A binder for this site on the prevent-host-death protein from Bacteroidota has to cover exposed nonpolar side chains while accommodating the charged groups beside them. The surface is mostly helical, and its carboxylates are costly to bury without a polar partner.

Target sequence: MNFPLYIYYELLIRLSAIDSELGEYLSTSQNDEVCILKTTNGRLVVPTEILKRQFEAPDLISTAELTELAKAFEANYQQD

Starting nanobody: EVQLVESGGGLVQAGGSLRLSCVASGITFSIDNMAWYRQPPGNERDWVATIRDGRLIYADSVKGRFTVSRDNAKNTLYLQMNSLEPEDTATYYCWDRNRPIWGQGTLVTVSS

Structure prediction before any mutation:
Amino acid sequence: MNFPLYIYYELLIRLSAIDSELGEYLSTSQNDEVCILKTTNGRLVVPTEILKRQFEAPDLISTAELTELAKAFEANYQQD
Amino acid sequence: EVQLVESGGGLVQAGGSLRLSCVASGITFSIDNMAWYRQPPGNERDWVATIRDGRLIYADSVKGRFTVSRDNAKNTLYLQMNSLEPEDTATYYCWDRNRPIWGQGTLVTVSS
């Protein structure tokens, strides 16, 4: 299930406040469990439940969860 | 064309209060799906608060100190900021989640 486009932008904005090297939004692909969020600088693997919380209840995404997502960023991913 | 204009920013001492306004233009505009973000000097934008279908949702860093309200007759979204801290210094933006579009921002400076 895809979310409204602004959700991906909002999540990337919040993650970029933690790690300014993430780059800008390019595209997403997702299933019921995970979303691959591609940026100009690499990619993030985001659990779909995090996107659901950003849509419905963004305060339920903790700083620790955002930090873990930002740490998992795959910089310079070239398999695109 | 929908436009968002923020106002109410300025210089305030720590512990003080400010109320920001975001005026939306457009006869059919609804302020039921909007947010406030802020960009501290030298940093990226970060989320402050969201209004979604009448529900008010706040980032942990501002809970209990900031309050969102609206005046539908004036197409205006408000951010009441109390107990301001130097860390609240930022340019504050309103964000219409439906378009999406940003306003131009209003600078808040909190001095110690």

Numbering runs sequentially along each chain, without an antibody scheme. All structures and effects here come from computation and have not been checked at the bench.

At the outset, the nanobody's CDR3 meets target Tyr6 and Glu10, its framework covers target Ile13, Arg14 and Ala17, and its CDR2 lies along target Phe55, Pro58 and Asp59. Each trial alters the incumbent, the best design so far.

## Trial 1: position 57

The first swap is phenylalanine in place of Ile57, a CDR2 residue resting on target Pro58 and Asp59. Predicted affinity rises sharply, and the variant becomes the incumbent. Phe57 keeps both partners and adds target Glu56 and Ala57, probably because a broad ring covers more of this stretch than a branched chain can.

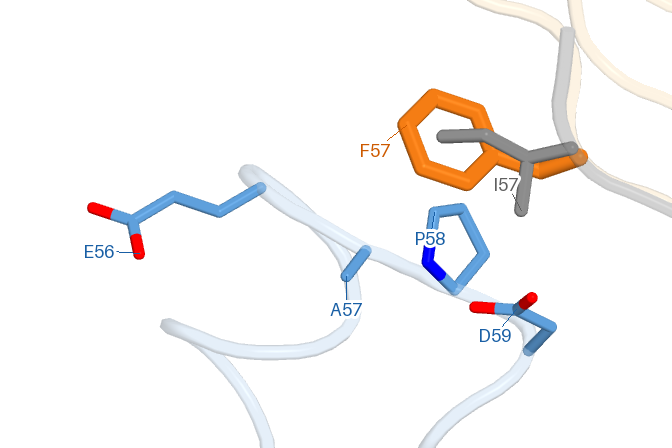
Phenylalanine (orange) in place of binder Ile57 (gray), with target Glu56 to Asp59 (blue). Here and below, any dashes link polar atoms that lie close in one sampled model; the text counts only contacts that most of the models share.

## Trial 2: positions 97 and 100

CDR3 takes lysine in place of Arg97 and glutamate in place of Pro100. The arginine lies against target Tyr6 and forms a salt bridge with Glu10, while the proline touches target Tyr9. Computed binding goes down steeply, so both swaps are dropped.

Lys97 keeps the bridge and Glu100 hydrogen-bonds to the backbone of target Tyr6, but binder Trp95 loses its packing against target Glu10. That loss, or extra negative charge near an acidic surface, may be responsible.

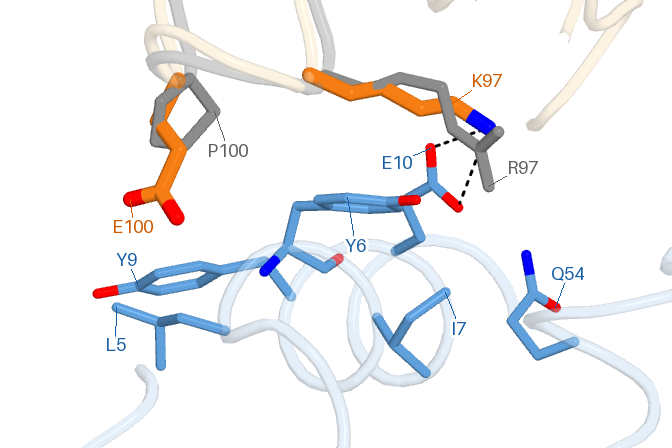
Lysine and glutamate in place of binder Arg97 and Pro100, near target Tyr6, Tyr9 and Glu10.

## Trial 3: positions 50 and 57

Phenylalanine goes in place of Thr50, which grazes target Pro58, and asparagine in place of Phe57, which spans target Glu56 to Asp59. The variant is predicted to bind far worse and is discarded. It cannot be placed reliably on the target, so crowding at 50 and loss of the ring at 57 remain only plausible causes.

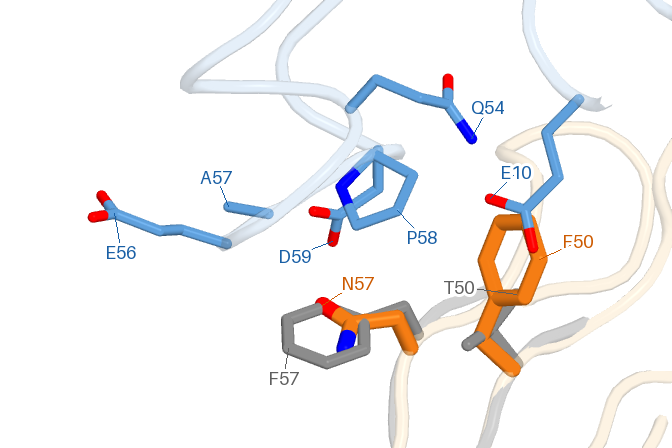
Phenylalanine and asparagine in place of binder Thr50 and Phe57, with target Glu10 and Glu56 to Asp59.

## Trial 4: positions 33 and 57

This trial puts methionine in place of Asn33, a CDR1 residue brushing target Tyr6, and valine in place of Phe57, over target Glu56 to Asp59. The pair is expected to reduce affinity greatly, and the incumbent stands. No dependable complex emerges. Valine may cover too little surface, but methionine could also contribute.

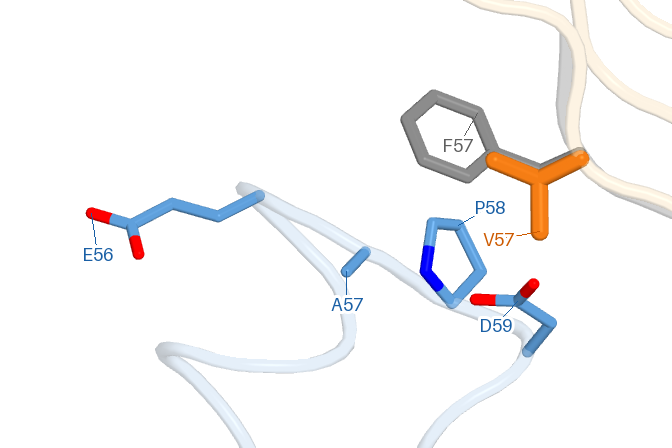
Valine in place of binder Phe57, overlaid on the incumbent's pose beside target Glu56 to Asp59.

## Trial 5: position 57

The only swap is proline in place of Phe57, the ring lying across target Glu56 to Asp59. Predicted affinity falls a long way, so phenylalanine stays. Pro57 reaches only target Pro58 and Asp59. Binder Glu44 gains contact with target Ala17, and binder Arg55 hydrogen-bonds to the backbone of target Glu56, but these apparently cannot make up for the ring. Proline may also strain the binder's backbone.

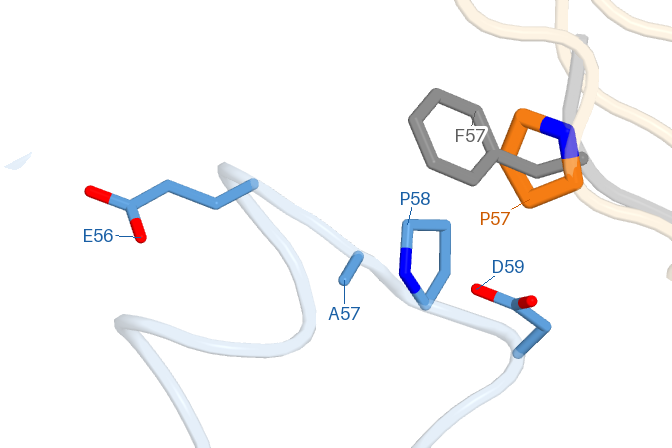
Proline in place of binder Phe57, with target Glu56 to Asp59.

## Trial 6: positions 33 and 100

Tyrosine in place of Asn33 comes with asparagine in place of Pro100. The old residues respectively skim target Tyr6 and lean on target Tyr9. The combination is predicted to be strongly deleterious and is set aside. Its position on the target is uncertain. Tyrosine might be too bulky at 33, although the two effects cannot be separated.

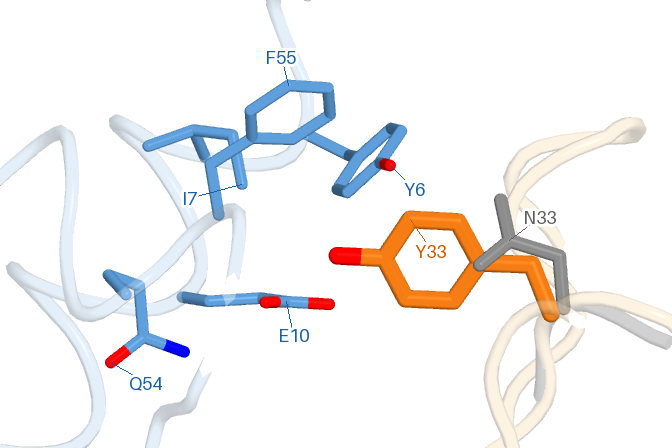
Tyrosine in place of binder Asn33, overlaid on the incumbent's pose near target Tyr6, Glu10 and Phe55.

## Trial 7: positions 29 and 57

Here glycine stands in place of Phe29, a CDR1 residue with no lasting target contact, and valine in place of Phe57, which covers target Glu56 to Asp59. Computed binding goes down, and neither swap is kept. Gly29 finds no partner, while Val57 touches only target Pro58 and Asp59. The smaller footprint is a likely cause, though glycine could also loosen CDR1.

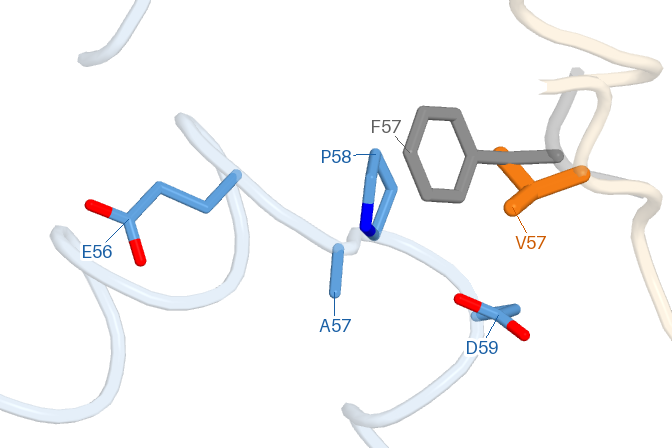
Valine in place of binder Phe57, with target Glu56 to Asp59.

## Trial 8: positions 57 and 58

Isoleucine returns in place of Phe57, over target Glu56 to Asp59, alongside valine in place of Tyr58, which just reaches target Asp59. This design is predicted to bind much worse, leaving the incumbent unchanged. Val58 keeps the marginal contact, but Ile57 gives up target Glu56 and Ala57. Undoing the first swap probably explains much of the drop.

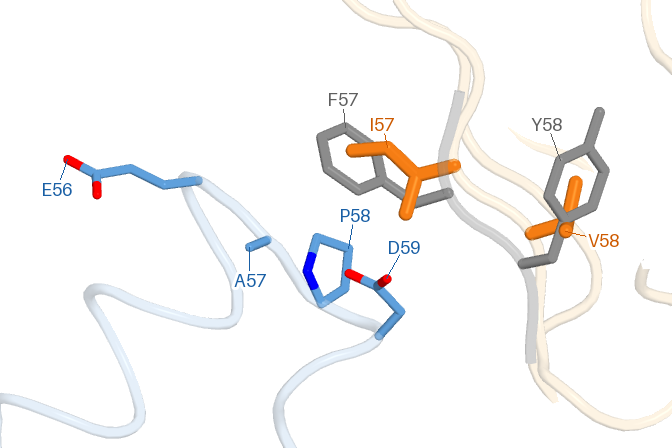
Isoleucine and valine in place of binder Phe57 and Tyr58, with target Glu56 to Asp59.

## Trial 9: positions 54 and 55

CDR2 receives aspartate in place of Gly54, which has no regular target partner, and histidine in place of Arg55, which grazes target Glu56. Together they are expected to enhance affinity, and both join the incumbent. Neither new residue touches the target consistently, so contacts do not explain the gain. An effect on loop shape is possible.

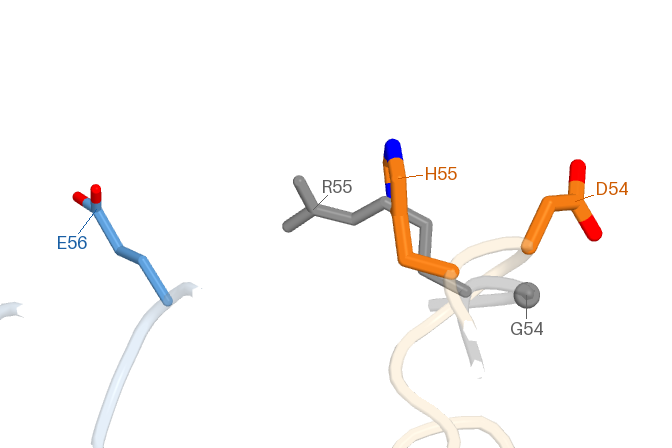
Aspartate and histidine in place of binder Gly54 and Arg55, with target Glu56.

## Trial 10: position 100

Arginine goes in place of Pro100, which in the current incumbent makes no sustained contact with the target. Predicted affinity falls sharply, and the variant is dropped. The modelling yields no trustworthy arrangement to explain why. Perhaps proline's rigidity helps shape CDR3 in this background.

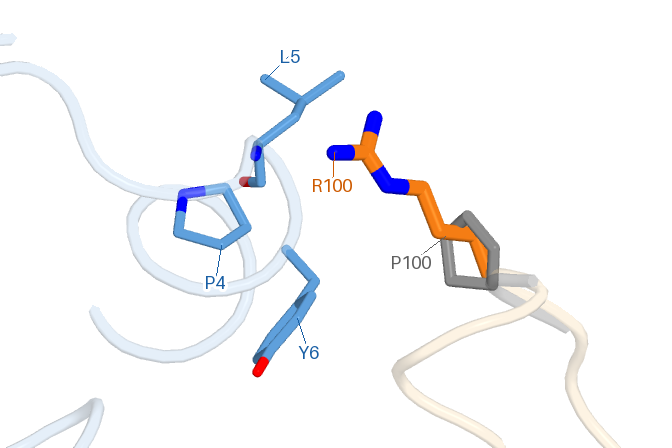
Arginine in place of binder Pro100, overlaid on the incumbent's pose near target Pro4, Leu5 and Tyr6.

## Trial 11: positions 29 and 100

Serine in place of Phe29 is paired with arginine in place of Pro100. Neither old residue has a persistent target partner. Computed binding goes up, making this the incumbent. Arg100 lies against target Leu5, Tyr6 and Tyr9, where its long chain and flat charged end should suit the leucine and aromatic rings.

Ser29 is the only difference from trial 10, yet it makes no stable contact. Its benefit alongside Arg100 therefore seems indirect, perhaps through loop conformation, and its effect alone is unknown.

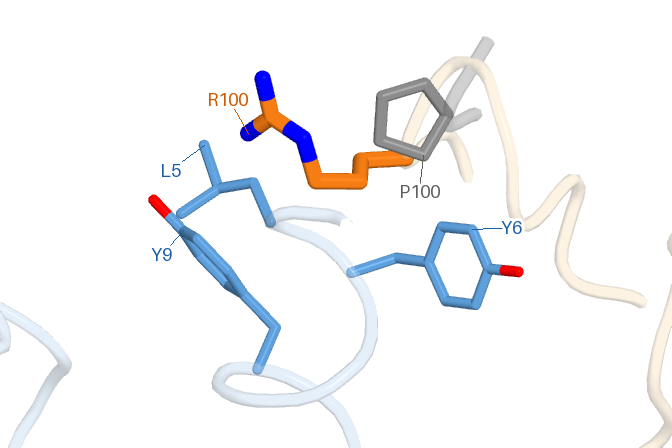
Arginine in place of binder Pro100, with target Leu5, Tyr6 and Tyr9.

## Trial 12: positions 57 and 95

The swaps are valine in place of Phe57, over target Glu56 to Asp59, and arginine in place of Trp95, which presses against target Glu10 and hydrogen-bonds to it. They are predicted to be highly deleterious and are not retained. No clear binding mode appears. Arginine could in principle pair with glutamate, but losing both aromatic surfaces may outweigh that attraction.

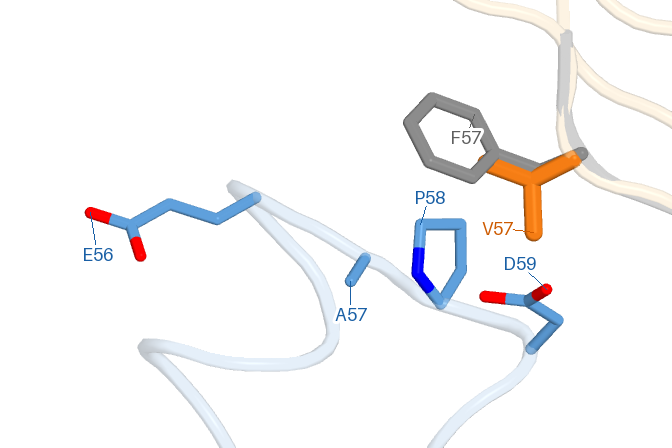
Valine in place of binder Phe57, overlaid on the incumbent's pose beside target Glu56 to Asp59.

## Trial 13: positions 50 and 95

This variant has glutamate in place of Thr50, at the edge of target Pro58, and tyrosine in place of Trp95, a hydrogen-bond donor to target Glu10. It is predicted to bind far worse, so the incumbent remains. Its placement is unresolved. Tyrosine may not reproduce the indole's geometry, and glutamate may be repelled by the target's acids.

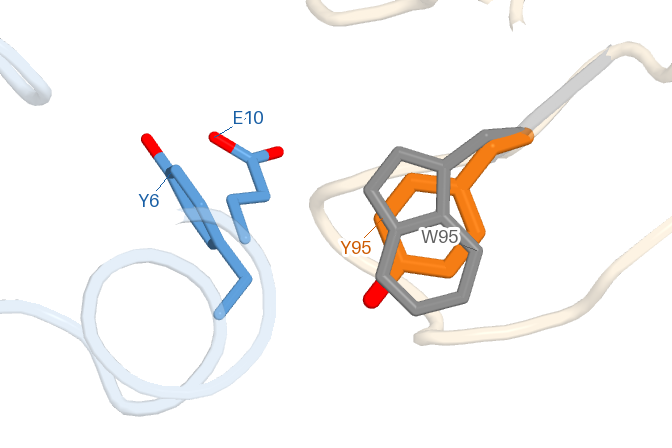
Tyrosine in place of binder Trp95, overlaid on the incumbent's pose near target Tyr6 and Glu10.

## Trial 14: positions 52 and 98

Tyrosines go in place of Arg52 and Asn98. The arginine hydrogen-bonds to the backbone of target Phe55 and Glu56, and the asparagine brushes target Tyr6. Computed binding goes down markedly, and both swaps are abandoned. The complex is too uncertain to inspect, but tyrosine is unlikely to match arginine's ability to donate several hydrogen bonds.

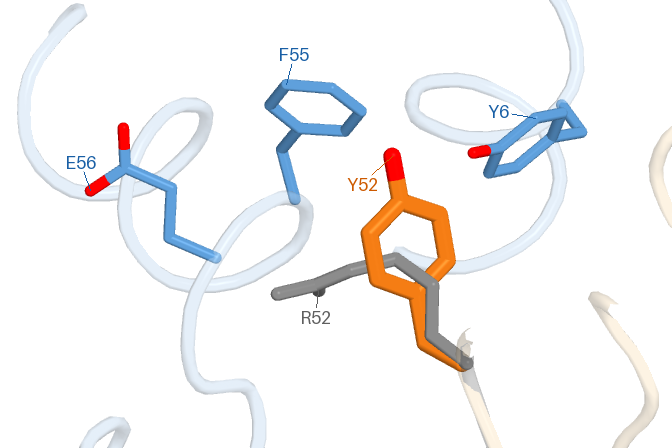
Tyrosine in place of binder Arg52, overlaid on the incumbent's pose near target Tyr6, Phe55 and Glu56.

## Trial 15: positions 33 and 97

Phenylalanine sits in place of Asn33, now hydrogen-bonded to target Tyr6, and histidine in place of Arg97, the salt-bridge partner of target Glu10. Predicted affinity falls steeply, and the incumbent is kept. The variant has no well-defined fit. Either swap could matter, since phenylalanine lacks a polar group and histidine is short and mostly uncharged.

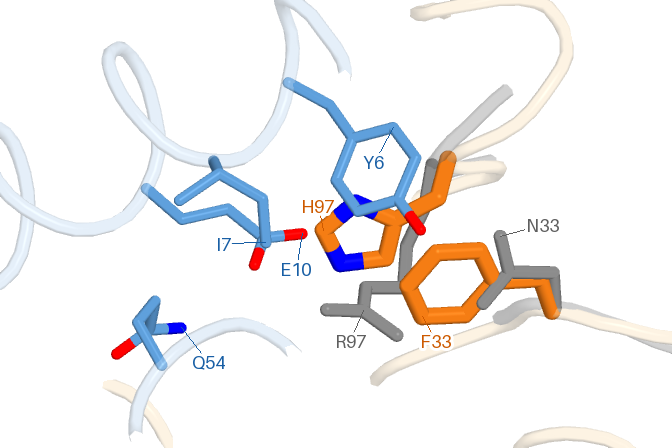
Phenylalanine and histidine in place of binder Asn33 and Arg97, overlaid on the incumbent's pose near target Tyr6 and Glu10.

## Trial 16: positions 97 and 98

CDR3 takes asparagine in place of Arg97, which engages target Tyr6 and Glu10, and aspartate in place of Asn98, which skims target Tyr6. The pair is expected to reduce affinity severely and is rejected. No reliable structure results. Removing a positive charge while adding a negative one plausibly turns attraction to target Glu10 into repulsion.

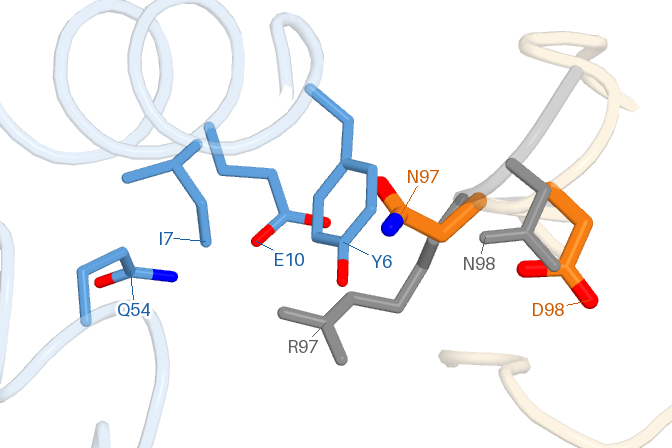
Asparagine and aspartate in place of binder Arg97 and Asn98, overlaid on the incumbent's pose near target Tyr6 and Glu10.

## What the predictions favor

The best design comes from trial 11 and is predicted to bind far better than the start, with a confidently modelled interface. It carries Ser29, Asp54, His55, Phe57 and Arg100.

Final sequence: EVQLVESGGGLVQAGGSLRLSCVASGITSSIDNMAWYRQPPGNERDWVATIRDDHLFYADSVKGRFTVSRDNAKNTLYLQMNSLEPEDTATYYCWDRNRRIWGQGTLVTVSS

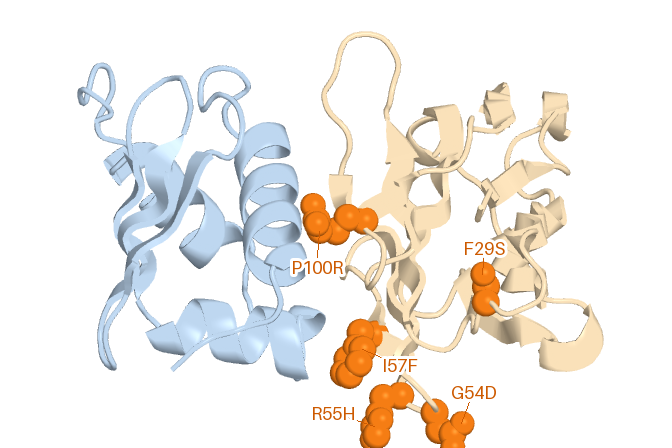
The final complex, with the target pale blue, the binder pale orange and side chains that differ from the start as orange spheres.

The predictions most clearly favor a broad aromatic ring at binder position 57, covering target Glu56 to Asp59. They also favor keeping binder Trp95 and Arg97 as hydrogen-bond and charge partners for target Glu10, binder Arg52 as a donor to the target backbone, and the small, polar binder Asn33 beside target Tyr6. Those four were changed only in pairs, so their individual importance is less certain.

Framework Tyr37, Trp47 and Trp102 supply aromatic packing around target Ile13, Arg14 and Pro58, and binder Lys63 pairs with target Asp59, though none was varied. In the binder's loops, Asp54 and His55 are favored as a pair, and Arg100 is favored with Ser29 but not with Phe29. The predictions argue against smaller side chains at 57 and, more tentatively, against bulk at 33 or 50 and acidic CDR3 residues facing the helix that bears target Glu10.